# A nanobody against a Catenibacterium mitsuokai glycosylhydrolase

A tyrosine on one strand of the target sits at the heart of this site, with several phenylalanines nearby and charged residues around them. The target is a family 1 glycosylhydrolase from Catenibacterium mitsuokai, possibly just one domain of it, and the binder is a 115-residue nanobody.

Target sequence: MDIYRFSISWARLYPHGDEETPNEEGIKFYDHIFKEVHKAGMRIFLTMNHYAVPLYLVEHYGGWTNRKLIEFYERFATVLFENWGEYIDYFLP

Starting nanobody: QLQLVESGGGLVQAGGSMRLSCAASRNIEDFVMGWHRQAPGKQRELVAKIAFSLTYYADSVKGRFTISRDNTKNTVYLQMNSLKVEDTAVYYCAAADTYRPDDYWGQGTQVTVSS

Structure prediction before any mutation:
């Protein structure tokens, strides 16, 4: 059994981090990856990297000292699972 | 190493509701938990999946089914509302271990929706 492990870039989906909807080019990029890995018969181990905060959130909100980042991170995680949850076999947030 | 036991299936009229339970033999907090179903003559299909607070639903059940879990009871639930005849299937609880490539499956529980 082959397992492909990768992380999804917060900033690729949310270039600033506080947008209400994700970047369409980022969606297309990851949609292609999930579908190609699945077509190859591989299981997917997805990690989220909360340490890679979009620069805009650091500059304009102060990074993780601002509780609003929790809301933005939860939005990011929700969109990710809504779009590709069917492909995610193992998940480490 | 992990045992899963489904319960709550049975016969229900179309438009009705039913709740399935999946009791796990140990803590499931770090597992990706899911419900799958297999109708007669069809391949098993994913119905819903939950990891931590994140959920995924197949298009055919969105808005009608809700997956949830209670980690204090090591139990996963599937609340099924507005049931249709095409929801008739054996429903299986599944668990995927984040740290190992092993999957765990329950024995299945029959759900039959009559028109």
């Amino acid at each position: 059994m082959d397992i492909y492990r990768f992380s999804i870039s917060w900033a690729r989906l949310y270039p600033h981090g506080d947008e209400e909807t994700p970047n369409e080019e980022g969606i297309k990029f990851y949609d292609h990856i999930f579908k190609e890995v699945h077509k190859a018969g591989m299981r997917i181990f997805l990690t989220m990297n909360h340490y890679a905060v979009p620069l805009y959130l650091v500059e304009h909100y102060g990074g993780w000292t601002n509780r609003k980042l929790i809301e933005f991170y939860e939005r990011f995680a929700t969109v990710l699972f809504e779009n590709w949850g069917e492909y995610i076999d193992y998940f480490l947030p | 190493q992990l045992q899963l036991v489904e319960s709550g299936g049975g016969l229900v009229q179309a438009g009705g509701s039913m709740r399935l339970s999946c009791a796990a033999s140990r803590n499931i907090e770090d597992f990706v938990m899911g419900w799958h179903r297999q109708a007669p003559g069809k391949q098993r299909e994913l119905v819903a999946k939950i990891a931590f607070s994140l959920t995924y639903y197949a298009d055919s059940v969105k808005g009608r089914f809700t997956i949830s879990r209670d980690n204090t009871k090591n139990t996963v639930y599937l609340q099924m509302n507005s049931l249709k005849v095409e929801d008739t299937a054996v429903y299986y609880c599944a668990a995927a271990d984040t740290y190992r490539p092993d999957d765990y499956w329950g024995q299945g529980t029959q759900v039959t929706v009559s028109s």

All the complex structures here are predictions, and effects on binding are judged from those models without any measurement. Numbering runs sequentially along each chain and follows no antibody scheme.

That tyrosine is target Y90, and the starting nanobody meets it with V32 from CDR1 and A96 and P101 from CDR3. CDR2 covers target A77, F81, F91 and P93 and makes hydrogen bonds around target E86, while binder D103 forms a salt bridge with target R43. Each step modifies the parent sequence, meaning the best design so far, and every substitution is in the nanobody.

## Step 1: T55Q

T55 in CDR2 only grazes target F81. Relative to the parent sequence, T55Q is predicted to be neutral for binding and is not kept. Glutamine makes the same glancing contact, so the position probably contributes little.

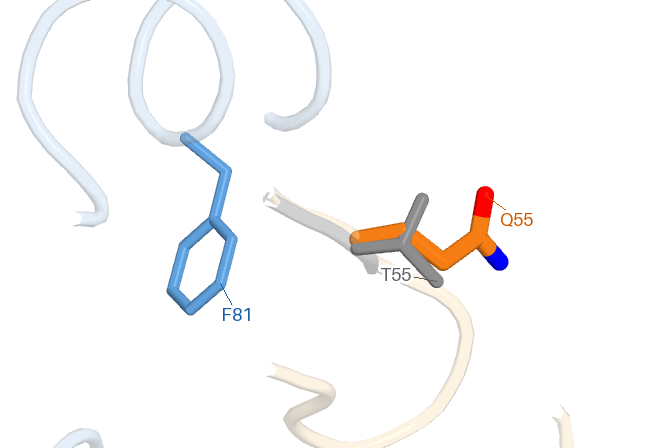
T55Q beside target F81, with the old side chain in gray, the new one in orange and the target in blue. Only one of the repeated predictions is pictured each time, with dashes for its possible hydrogen bonds; only those that persist from model to model count as bonds in the text.

## Step 2: V32W

V32 in CDR1 rests against target Y90. With V32W, predicted affinity drops sharply. The model no longer places the nanobody reliably, so there are no new contacts to read, but an indole may be too large for the space valine occupies.

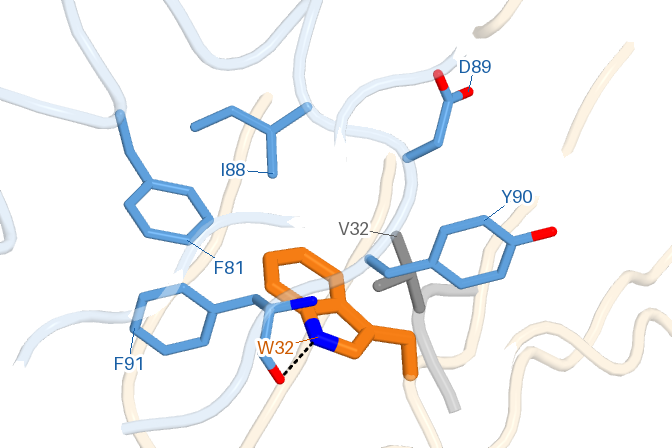
V32W with target F81, I88, D89, Y90 and F91.

## Step 3: T98L

T98 in CDR3 lies against target F45. Introducing T98L is expected to make binding weaker. No dependable complex emerges. Leucine might seem a natural partner for a phenyl ring, but hydrophobicity alone is apparently not enough here.

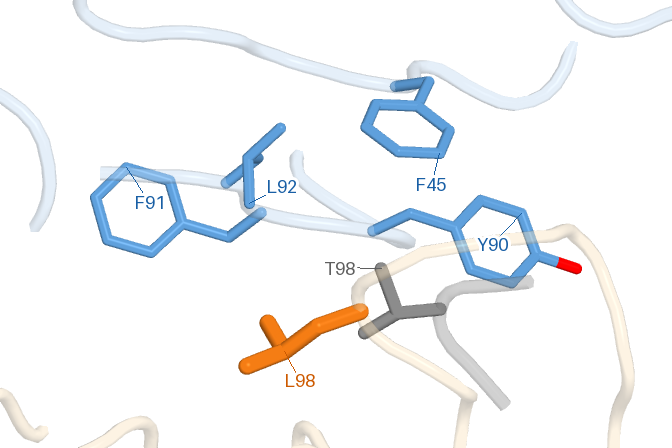
T98L with target F45, Y90, F91 and L92.

## Step 4: A51G and S53G

In CDR2, A51 tucks against target F81 and F91, while S53 has no consistent partner. After A51G and S53G, computed affinity turns out lower, and the binding mode is uncertain. Losing the alanine methyl or loosening the loop with two glycines could be responsible; the substitutions cannot be separated.

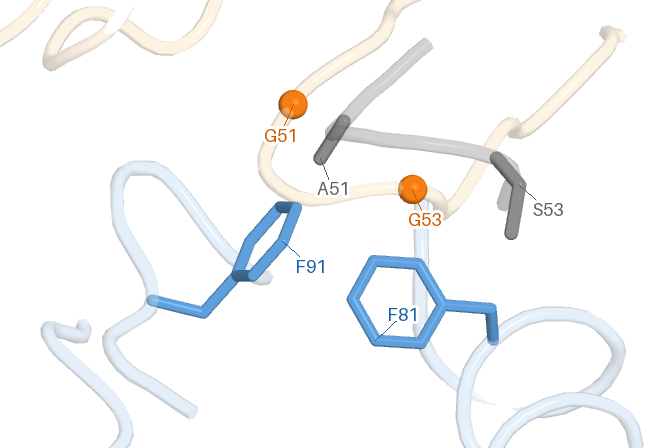
A51G and S53G with target F81 and F91.

## Step 5: F52Y

F52 in CDR2 sits on target F91 and P93. Next to the parent sequence, the F52Y variant is predicted to bind better, and it is carried forward.

Tyrosine keeps both contacts, with no evident hydrogen bond from its hydroxyl to the target. The differences appear in CDR3: binder Y99 reaches target L92, and binder P101 trades its backbone hydrogen bond to target Y90 for packing against that ring and target I3. The benefit may come from a small reseating of the nanobody.

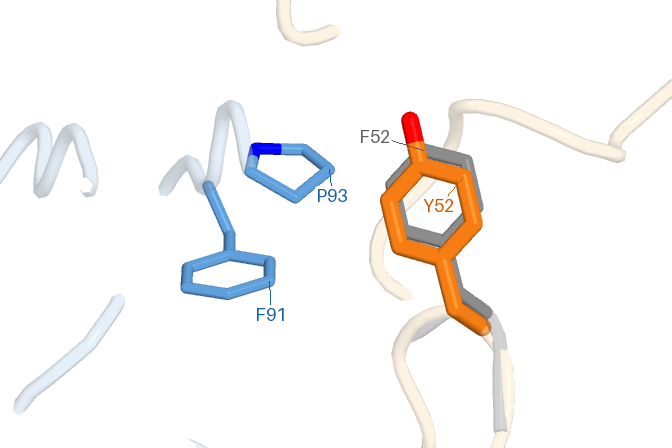
F52Y with target F91 and P93.

## Step 6: T55Y and T98L

Binder T55 still skims target F81, while T98 now touches target F45 and L92 and hydrogen-bonds to the backbone of F91. Together, T55Y and T98L greatly worsen modelled binding and leave no trustworthy complex. T98L was already unfavorable alone, though in a different parent sequence, so the tyrosine's share is unclear.

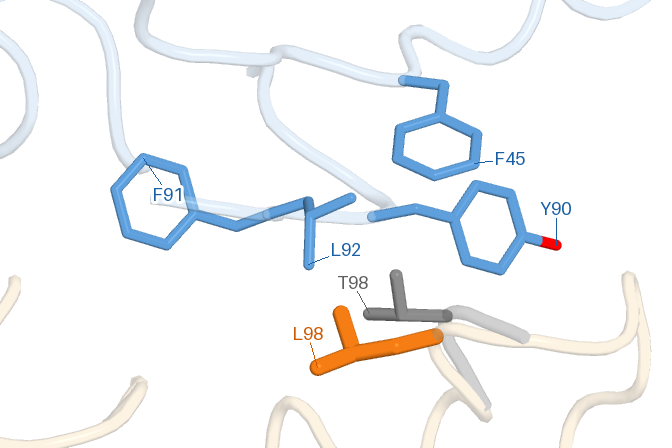
T98L with target F45, Y90, F91 and L92.

## Step 7: A96R and T98K

In CDR3, A96 contacts target Y90, and T98 lies along target F45, F91 and L92. The A96R and T98K pair is predicted to be detrimental to binding.

The arginine forms a salt bridge with target D89 but also approaches the positive charge of target R43. The lysine hardly reaches threonine's former partners. Binder Y99 and P101 lose their packing, although P101 gains a backbone hydrogen bond to target R43. The new polar contacts probably cannot repay those costs.

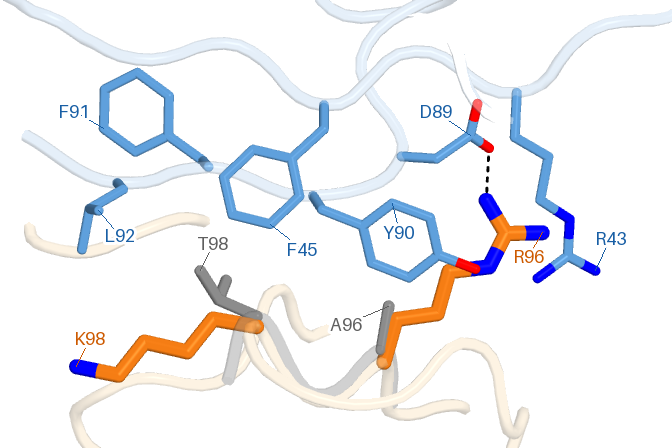
A96R and T98K with target R43, F45, D89, Y90, F91 and L92.

## Step 8: Y52G

Binder Y52 covers target F91 and P93. For Y52G, predicted affinity is far down, and the model finds no convincing placement. Glycine removes the whole ring and frees the backbone, which plausibly costs CDR2 an anchor.

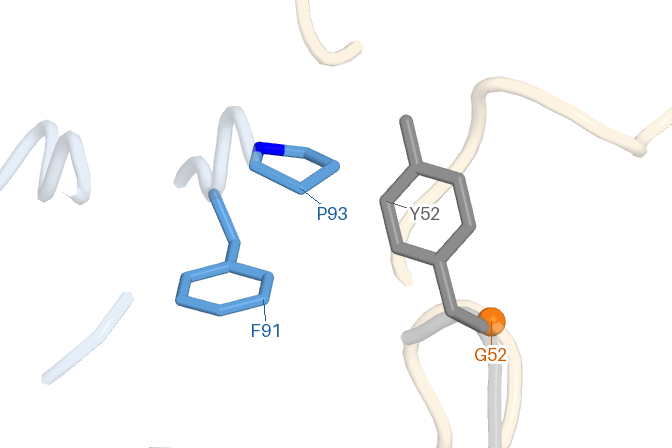
Y52G with target F91 and P93.

## Step 9: T98P

Binder T98 contacts target F45 and L92 and hydrogen-bonds to the F91 backbone. Adding T98P is expected to make binding tighter, and this variant becomes the parent sequence.

Proline gives up the hydrogen bond but keeps both nonpolar contacts. Its ring restricts the backbone, so it may hold CDR3 in a shape that already fits the target's strands.

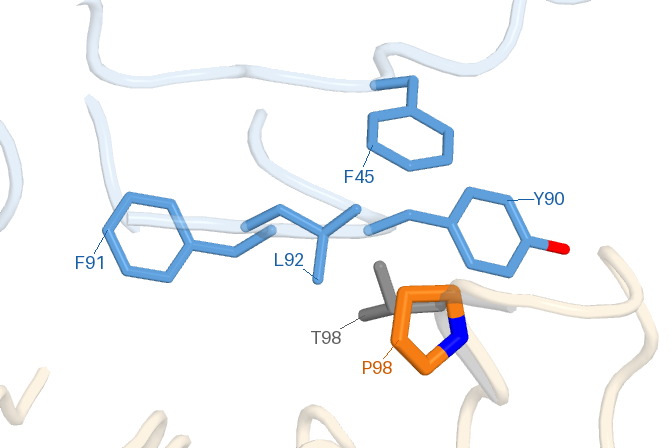
T98P with target F45, Y90, F91 and L92.

## Step 10: P98V

The newly installed P98 nestles against target F45 and L92. Following P98V, computed affinity comes out much lower. Valine keeps target F45 but touches Y90 instead of L92, and binder K49 loses a hydrogen bond to the backbone of target E86. Since valine is similar in size and also nonpolar, proline's advantage probably lies in its geometry.

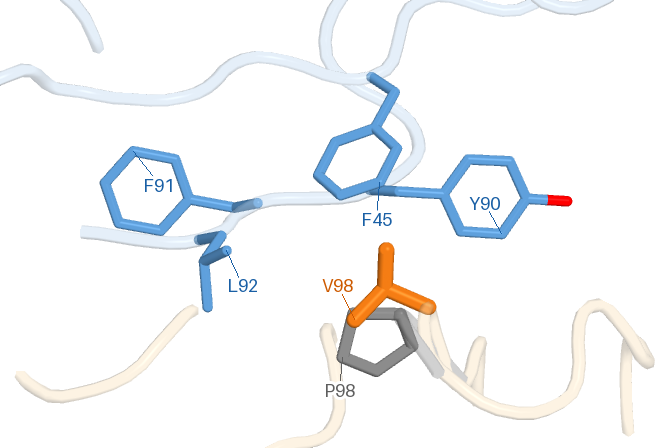
P98V with target F45, Y90, F91 and L92.

## Step 11: A51M

Binder A51 sets its methyl against target F81 and F91. Compared with the parent sequence, the A51M variant is modelled to bind far worse. Methionine touches the same rings, but binder V32 loses contact with target F91. The longer side chain may act as a wedge where the surfaces were already close.

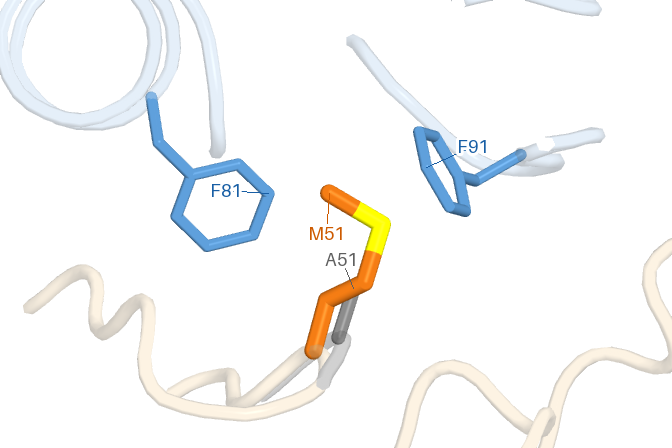
A51M with target F81 and F91.

## Step 12: T55K

Binder T55 remains at the fringe of target F81. Consider T55K, which leaves predicted binding about where it was. Lysine makes as little contact as threonine or glutamine, suggesting that a flexible polar side chain here stays mostly in solvent. Threonine is retained.

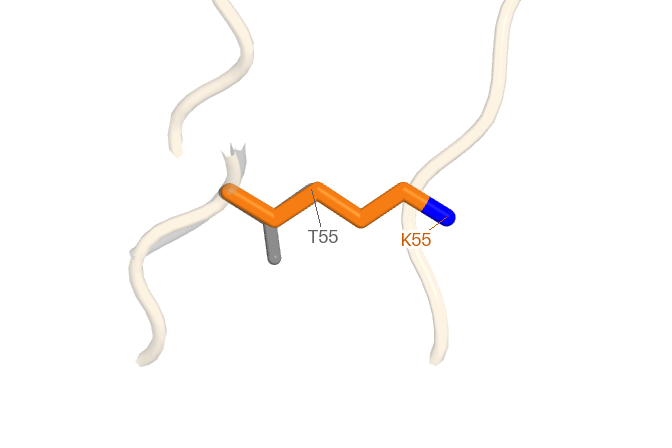
T55K, with no target residue close enough to be drawn.

## Step 13: K49Y

K49 in CDR2 hydrogen-bonds to the backbone of target G85, E86 and I88. K49Y is predicted to be highly detrimental to binding, and it yields no reliable complex. A lysine ammonium group suits the carbonyls exposed at the end of a helix, and a bulky phenol probably cannot serve them in the same way.

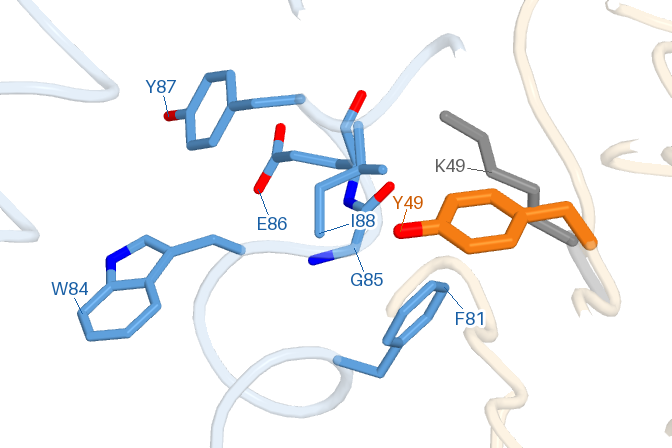
K49Y laid onto the earlier design's pose, with target F81, W84, G85, E86, Y87 and I88.

## Step 14: Y52G

Binder Y52 still lies on target F91 and P93, now in a parent sequence carrying P98. With Y52G, predicted affinity is again down, though less steeply than in step 8. This time the complex can be read, and glycine makes no lasting contact with the target, supporting the idea that the ring is an anchor.

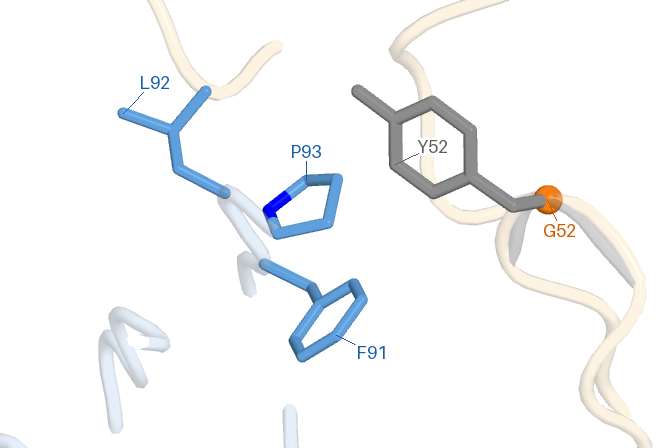
Y52G with target F91, L92 and P93.

## Step 15: D102L

D102 in CDR3 just brushes target Y90. Introducing D102L is expected to make no real difference to binding, and it is not kept. Leucine is equally peripheral, which probably explains why exchanging a charge for a hydrocarbon matters so little.

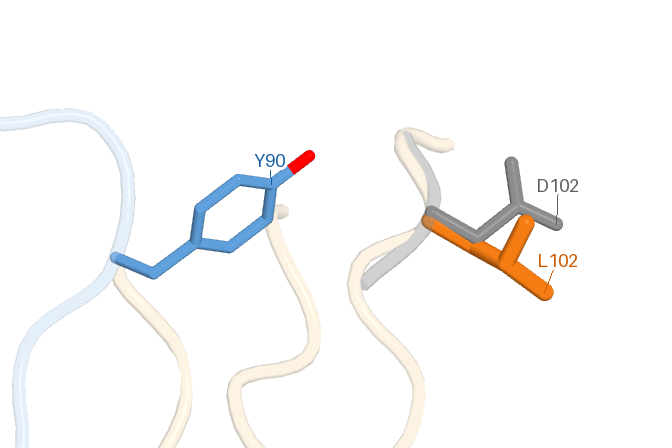
D102L with target Y90.

## Step 16: L54F and P101L

L54 in CDR2 touches target A77, F81 and F91, and P101 in CDR3 touches target I3 and Y90. After L54F and P101L, computed affinity turns out higher, and both are carried forward.

The phenylalanine lies on the target helix at A77 and F81 and no longer contacts F91. The leucine keeps target I3 and Y90, adds F45 and makes a backbone hydrogen bond to Y90. That fuller coverage is an attractive explanation, but neither substitution is tested alone, so the credit belongs to the pair.

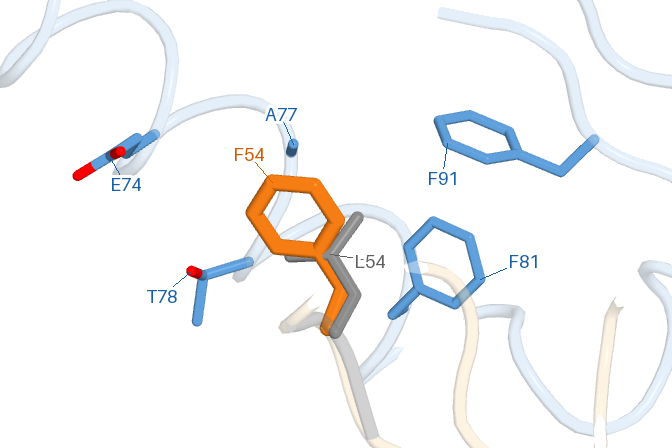
L54F with target E74, A77, T78, F81 and F91.

## Step 17: P98F

Binder P98 still fits against target F45 and L92. Beside the parent sequence, the P98F variant is predicted to bind much worse. Phenylalanine keeps both partners and even adds target Y90, but neighboring binder Y99 comes off target L92. Extra contact apparently does not compensate for disturbing the loop.

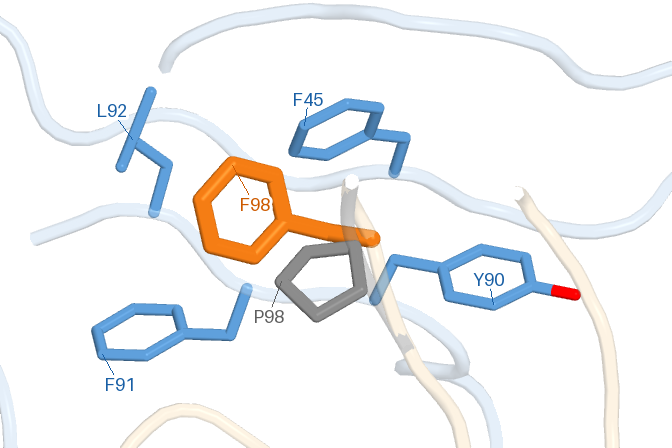
P98F with target F45, Y90, F91 and L92.

## Step 18: Y52D and P98E

Binder Y52 rests on target F91 and P93, and binder P98 on target F45 and L92. Taken together, Y52D and P98E severely worsen predicted binding.

The aspartate retains only target F91, and the glutamate touches only target Y90. Binder Y99 loses target L92, while binder L101 loses target F45 and its hydrogen bond to Y90. Target D89 gains a salt bridge with binder K49 and contact with binder A96, but these seem poor compensation for putting carboxylates on a largely nonpolar surface.

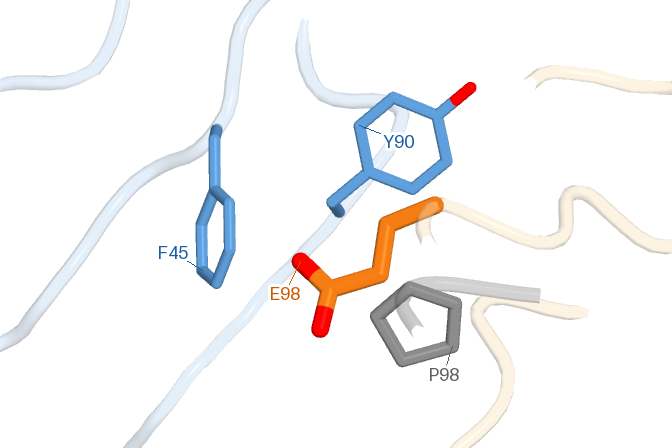
P98E with target F45 and Y90, the old binder laid onto the new pose.

## The resulting design

The best design is the one from step 16, carrying F52Y, L54F, T98P and P101L. It is predicted to bind far better than the starting nanobody, and its interface is modelled with confidence.

Final sequence: QLQLVESGGGLVQAGGSMRLSCAASRNIEDFVMGWHRQAPGKQRELVAKIAYSFTYYADSVKGRFTISRDNTKNTVYLQMNSLKVEDTAVYYCAAADPYRLDDYWGQGTQVTVSS

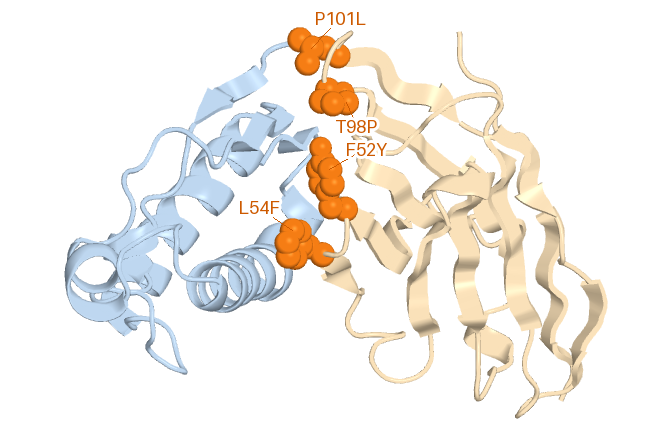
The final complex, with the target in pale blue, the nanobody in pale orange and the side chains that differ from the start as orange spheres.

## What this target wants from a binder

The predictions favor close nonpolar packing over target F45, F81, Y90, F91 and L92. In CDR2, that means an aromatic ring at position 52, preferably tyrosine, on target F91 and P93. In CDR3, it means proline at 98 against target F45 and L92, with binder Y99 also reaching L92. Phenylalanine at binder position 54 and leucine at 101 are favored as a pair.

Polar contacts border this patch. The models favor keeping binder K49 on the backbone of target G85, E86 and I88. They also pair binder Y56 with target E86 and binder D103 with target R43, although neither position is varied.

The predictions argue against bulk at binder positions 32 and 51, glycine at 52, replacing the proline at 98, and the charged pairs tried at 96 and 98 or at 52 and 98. Polar replacements at binder position 55 and leucine at 102 appear tolerated, but they offer no predicted gain.